Side-chain replacements in a minibinder for a streptococcal acetyltransferase

The target is a GNAT family acetyltransferase from Streptococcus.

Target sequence: MKHIYLKYLEEKDYSAWLEGFSDRLPSQSPFDDGLLDMTICTESCFADLVAKHRDFREKDQQYIWGIYDAKNGKHVGMVNLFVLARDDFQWAEIGYTIHNQFWRQGYVRAMLGELKKVSRELGFHRLEAHVDLQNIPSQNLLEQADFYLEGVRKQFQKEDQEWKDRQVFVYILD

Starting minibinder: MSDVIKIKKRKEGDRKFVSVELDDEYLSKQKRGFIPDDIRQYLKENLDDEELKLAFLLLQLLFGFSDGYI

Folding the sequences together gives this model.
Amino acid sequence: MKHIYLKYLEEKDYSAWLEGFSDRLPSQSPFDDGLLDMTICTESCFADLVAKHRDFREKDQQYIWGIYDAKNGKHVGMVNLFVLARDDFQWAEIGYTIHNQFWRQGYVRAMLGELKKVSRELGFHRLEAHVDLQNIPSQNLLEQADFYLEGVRKQFQKEDQEWKDRQVFVYILD
Amino acid sequence: MSDVIKIKKRKEGDRKFVSVELDDEYLSKQKRGFIPDDIRQYLKENLDDEELKLAFLLLQLLFGFSDGYI
């Protein structure tokens, strides 16, 4: 039911982007950063970020979007698509964050719907999300968006000097 | 590690500013939207807790996010 749009960040988007991150509430989960001190993210810092994101997509390495509410223009989060392989694979990994003041309002489902559209336009066939076994909310949201659990990659990713298992959730684009 | 990642700090009154710069060649080789573990450990060894939160935020904004947060 939520209407959102995905947009590559531009320098003019600083105020909305900053407001979204600055308005976060205290942490509600181990997988939630909670309050953020955004005074470090000046306009100059943001401009550098915008330039780096553009460089990533020009090189077909990664695509990073802001998520915006279509009715009020508020910045509700970020979503990225990291290119794993092209050619006969057309394969990417996804990641996202939604500011916790916007949780449980249908924004993740809306974003995943739009992400499928832009991913198809970019020529991808297979999207993956690699999810911590303890991150039940993300698992449920992906399933509600028609991703399916393909399996568990054992000791797949090093985090805090330990090799961690990851669930592989998949969406196949037609 | 100091040749791959550069940490800059300054203060303005009681506020701290931290920026983290990664070598462009190193960035071009990264395939993930999360902070590599060797960088994470290097930052933990060189930054206090407040500085570390700032550095992780900047890197997450640069690298993207590795999995969903509700």

All structures here are computed rather than measured, so read every change in binding as a prediction.

1. Replacing the binder's Phe34→Met leaves predicted binding about the same. Both side chains reach from a loop to target Gln157, and methionine also meets Glu159, suggesting that the ring is dispensable. The start remains the working design.

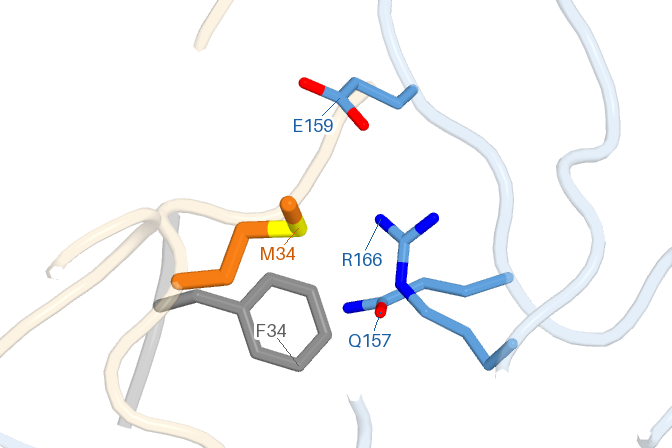
Phe34→Met, with the old side chain gray, the new one orange, and target Gln157, Glu159 and Arg166 blue. In every panel, a dashed line is a polar contact in that particular model; the text goes by what most predictions agree on, which may be fewer bonds.

2. With Tyr69→Glu, predicted binding is essentially unchanged. This loop position gives up packing against target Phe31 and Thr97 and brings a negative charge near target Asp33, apparently at little cost. The replacement is not kept.

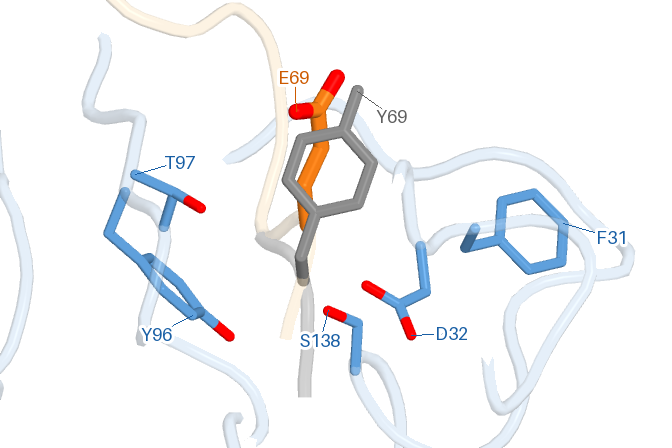
Tyr69→Glu near target Phe31, Asp32 and Thr97.

3. The design with Ser28→Gln, Lys31→Trp, Gly33→Thr and Asp37→Leu is predicted to bind worse. Leucine cannot reproduce the hydrogen bonds from Asp37, in the binder's second helix, to the backbone of target Asp160 and Gln161. The variant has no reliable placement, however, and any of the four could be responsible.

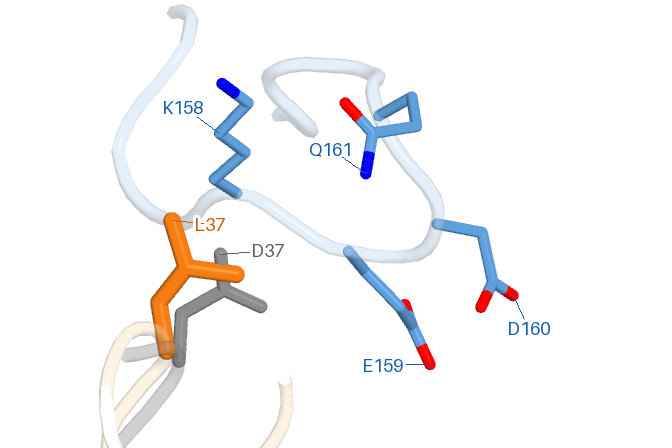
Asp37→Leu beside target Lys158 through Gln161.

4. Phe65→Leu weakens predicted binding. The original loop ring rests against target Met78, Tyr96 and Thr97. Smaller leucine may cover that surface less well, though its contacts are uncertain.

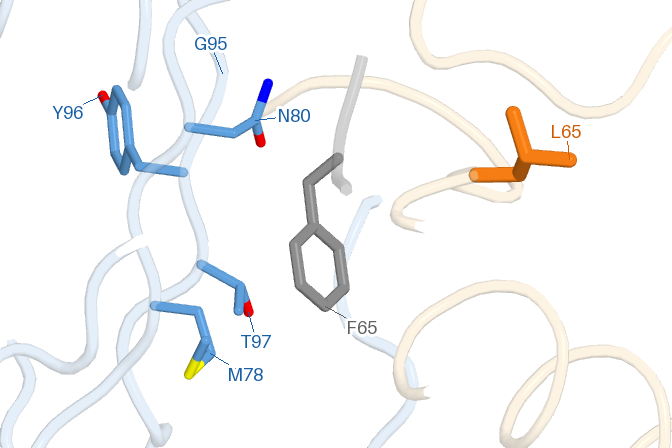
Phe65→Leu laid onto the earlier pose, near target Met78, Tyr96 and Thr97.

5. Gly33→Pro strengthens predicted binding. Glycine only grazes target Gln62, whereas proline sits against Phe82 and Glu93, probably adding useful surface while stiffening the loop. Binder Gln30 also reaches target Phe82, and binder Arg40 gains a salt bridge to Glu159. This becomes the working design.

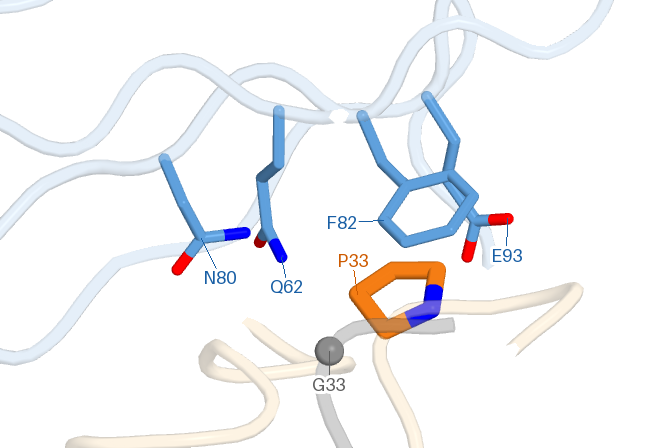
Gly33→Pro near target Gln62, Phe82 and Glu93.

6. Combining Lys9→Phe, Pro33→Gly, Asp37→Glu and Arg40→Lys gives weaker predicted binding. The proline's packing disappears, along with the salt bridge to target Glu159 and a hydrogen bond to the Gln161 backbone. Each loss may contribute, while binder position 9 makes no lasting contact either way.

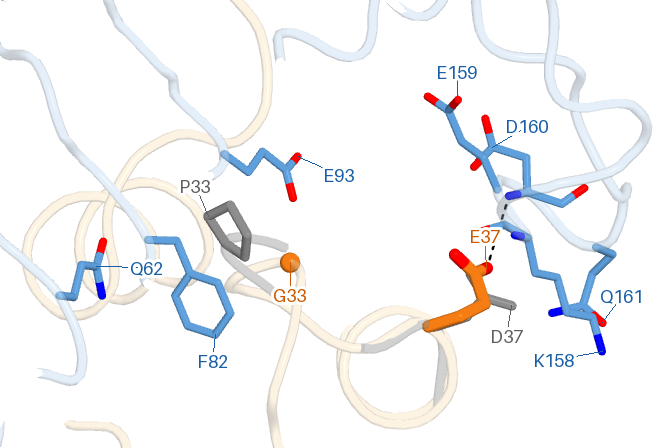
Asp37→Glu and Pro33→Gly with target Phe82, Glu93 and Lys158 through Gln161.

7. Predicted binding with Phe65→Ser is much weaker. The variant cannot be placed with confidence, but small, polar serine seems a poor substitute for a ring lying against target Met78 and Tyr96.

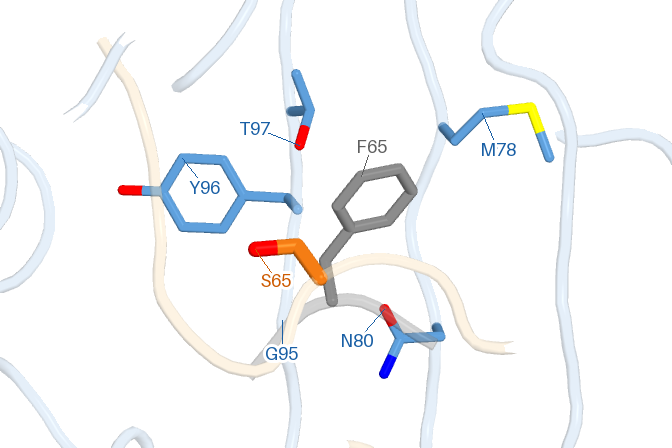
Phe65→Ser near target Met78, Tyr96 and Thr97.

8. A design carrying Lys6→Ser, Pro33→Gly, Asp37→Glu and Gln41→Glu is predicted to bind far worse. Both glutamates preserve their predecessors' contacts, but the proline's packing and binder Arg40's salt bridge are lost. Extra negative charge near target Glu159 and Asp160 may add to the cost.

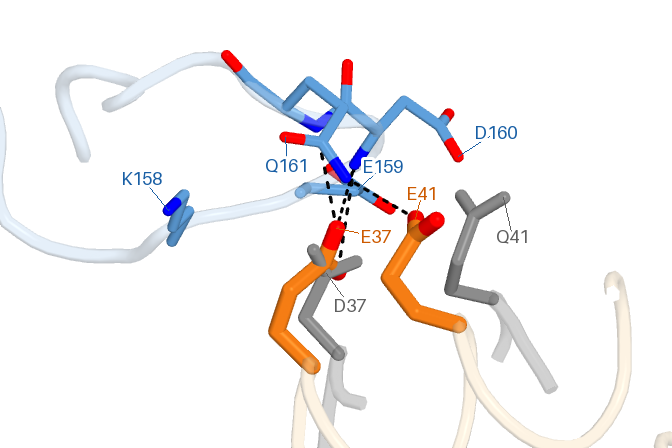
Asp37→Glu and Gln41→Glu beside target Lys158 through Gln161.

9. Together, Leu27→Gln, Lys31→Ala, Phe63→Asp and Phe65→Tyr sharply weaken predicted binding. Three hydrophobic side chains become more polar, including Leu27, which normally meets target Phe56. That may spoil packing, but there is no dependable model of this complex to show it.

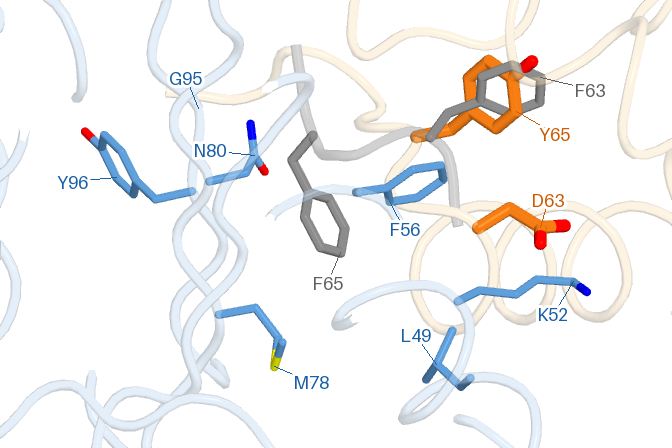
Phe65→Tyr and Phe63→Asp laid onto the earlier pose, near target Lys52, Phe56, Met78 and Tyr96.

10. The Lys53→Tyr design is predicted to bind worse. From the binder's third helix, lysine donates hydrogen bonds to the backbone of target Asp33 and Leu35. Tyrosine trades these for contact with Leu36, apparently an unequal exchange.

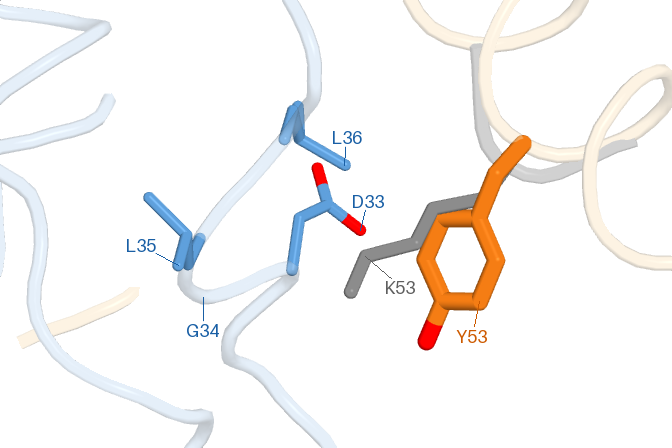
Lys53→Tyr beside target Asp33 through Leu36.

11. With Lys31→Arg, Asp37→Tyr, Gln41→Ile and Leu57→Phe, predicted binding is far weaker. Phe57 keeps leucine's partners, but Tyr37 loses the hydrogen bond to target Asp160's backbone, and Ile41 loses the one to Gln161. This polar stretch may suit the original residues better, though no replacement is tested alone.

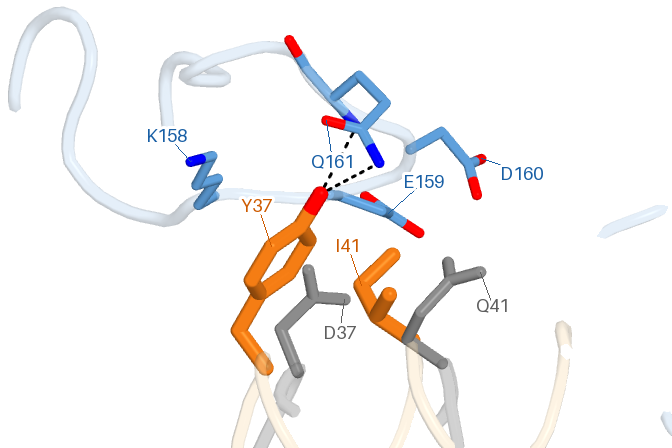
Asp37→Tyr and Gln41→Ile beside target Lys158 through Gln161.

12. Asp24→Leu, Leu57→Lys, Leu58→Val and Phe65→Leu greatly weaken predicted binding. The set removes the acid that pairs with target Lys52, puts a charge where leucine meets hydrophobic Phe21, Leu36 and Met38, and repeats the unfavorable Leu65. All are plausible costs, but the new arrangement is uncertain.

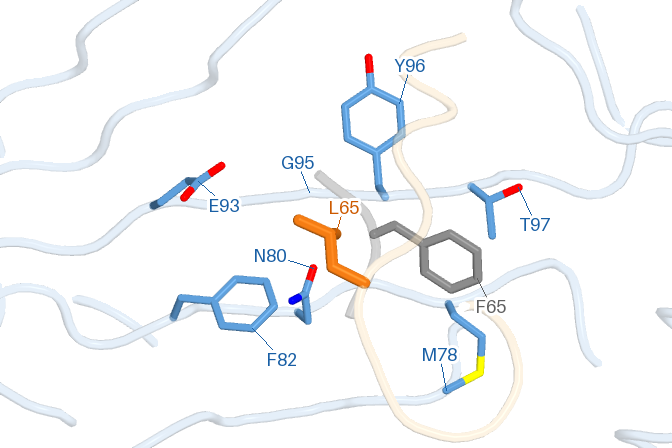
Phe65→Leu near target Met78, Phe82 and Tyr96.

13. The Arg32→Gly design is predicted to bind far better. It gives up a salt bridge to target Glu93, a hydrogen bond to His130 and contact with Phe156, and binder Arg40 loses its salt bridge too. In return, binder Gln30 gains hydrogen bonds to target Gln61 and Gln62. The contacts alone hardly explain so large a gain; perhaps glycine lets the loop settle more comfortably beside Pro33. This is now the working design.

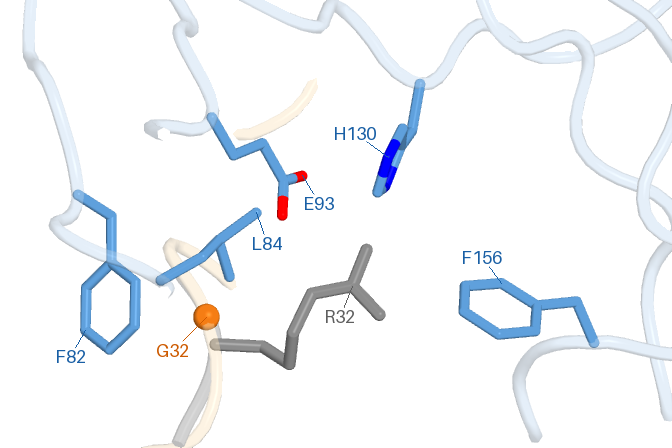
Arg32→Gly near target Phe82, Glu93, His130 and Phe156.

14. Gly68→Lys makes predicted binding much weaker. This loop residue exchanges a backbone hydrogen bond to target Asn135 for contact with Phe31. The binder shifts, losing hydrogen bonds to target Gln61 and bringing its own Asp67 near target Asp33. In this setting, lysine seems to gain too little to offset the disruption.

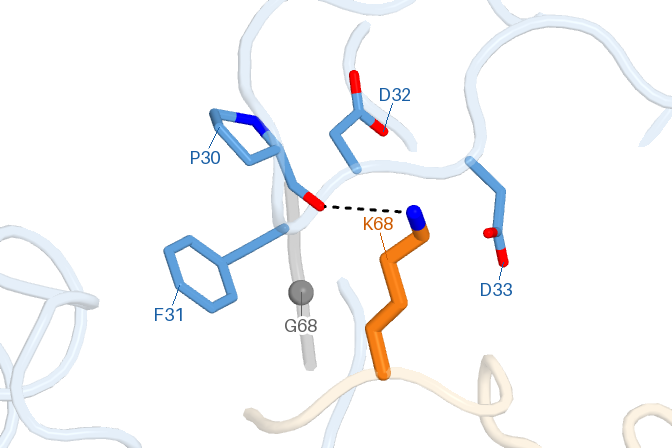
Gly68→Lys near target Pro30 through Asp33, with the old binder laid onto the new pose.

15. The combination of Leu22→Ile, Gln30→Asn, Lys31→Phe and Asp37→Glu is predicted to bind much worse. Shorter asparagine might miss Gln30's hydrogen bonds to target Gln61 and Gln62, but without a trustworthy structure the cause stays open.

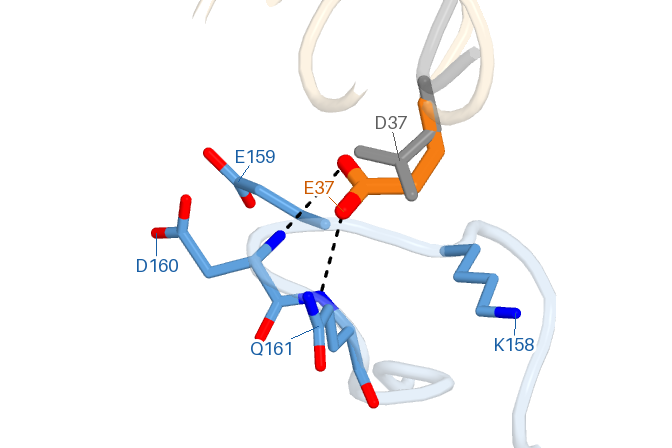
Asp37→Glu beside target Lys158 through Gln161.

16. After Gly64→Pro, predicted binding is far weaker. Glycine lies just past the binder's third helix, brushing target Gln62 and Asn80. Proline restricts the backbone and removes its amide hydrogen, which may disrupt this turn, although the variant's placement is unresolved.

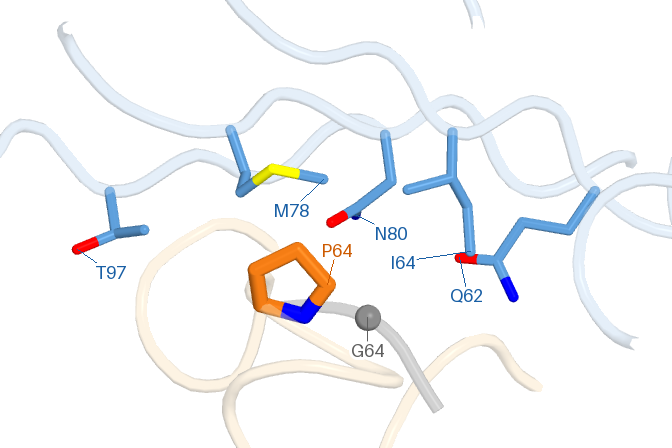
Gly64→Pro laid onto the earlier pose, near target Gln62 and Asn80.

17. With Leu54→Gln, Phe63→Tyr, Gly68→Lys and Tyr69→Pro, predicted binding is stronger. The binder shifts, and Lys68 lies along target Pro30 through Asp33, forming a salt bridge with Asp33. Tyr63 gains packing against target Lys52 and Phe56, Pro69 meets Phe31 and Asp132, and Gln54 largely withdraws from Ile40. Since Lys68 alone is unfavorable, its companions may help it reach the acidic patch, but the gain belongs to the set. All four are kept.

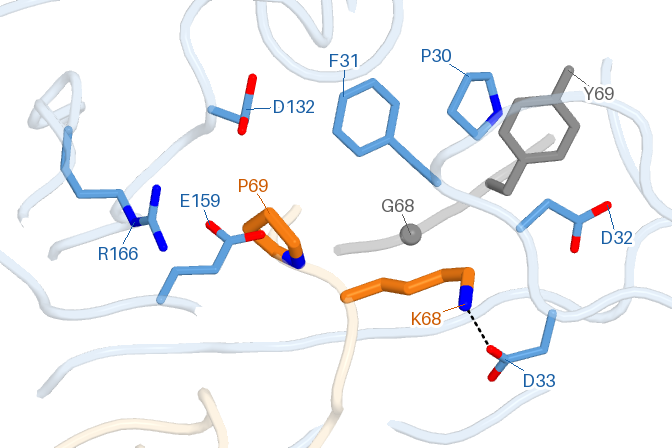
Tyr69→Pro and Gly68→Lys near target Phe31, Asp33 and Asp132, with the old binder laid onto the new pose.

Design 17 is the best overall and is predicted to bind far better than the start. It carries Arg32→Gly, Gly33→Pro, Leu54→Gln, Phe63→Tyr, Gly68→Lys and Tyr69→Pro.

Final sequence: MSDVIKIKKRKEGDRKFVSVELDDEYLSKQKGPFIPDDIRQYLKENLDDEELKQAFLLLQLLYGFSDKPI

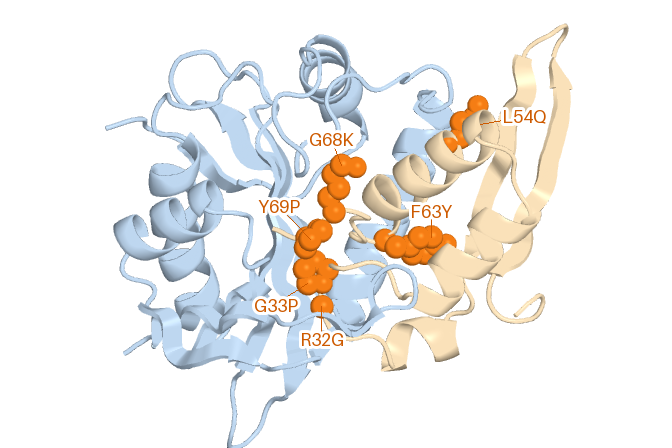
The final complex, with the target pale blue, the binder pale orange and side chains that differ from the start as orange spheres.

The predictions favor a binder with a hydrophobic third helix: Leu57, Leu58, Leu61 and Leu62 cover target Trp17, Phe21, Leu36, Met38, Ile40 and Leu49, with aromatic Tyr63 against Phe56. Polar contacts complete the interface. Binder Asp24 pairs with target Lys52, while binder Asp37, Gln41 and Lys44 hold target Asp160 and Gln161.

In the binder's loops, they favor glycine at 32, proline at 33 against target Phe82 and Glu93, glycine at 64, and phenylalanine at 65, which ends up against Phe82 as well. Lysine at 68 is favored only with its accompanying replacements, where it reaches target Asp33. The predictions argue against shrinking Phe65, putting proline at 64 or tyrosine at 53 and, less certainly, charging the helix's hydrophobic face or replacing binder Asp37 and Gln41.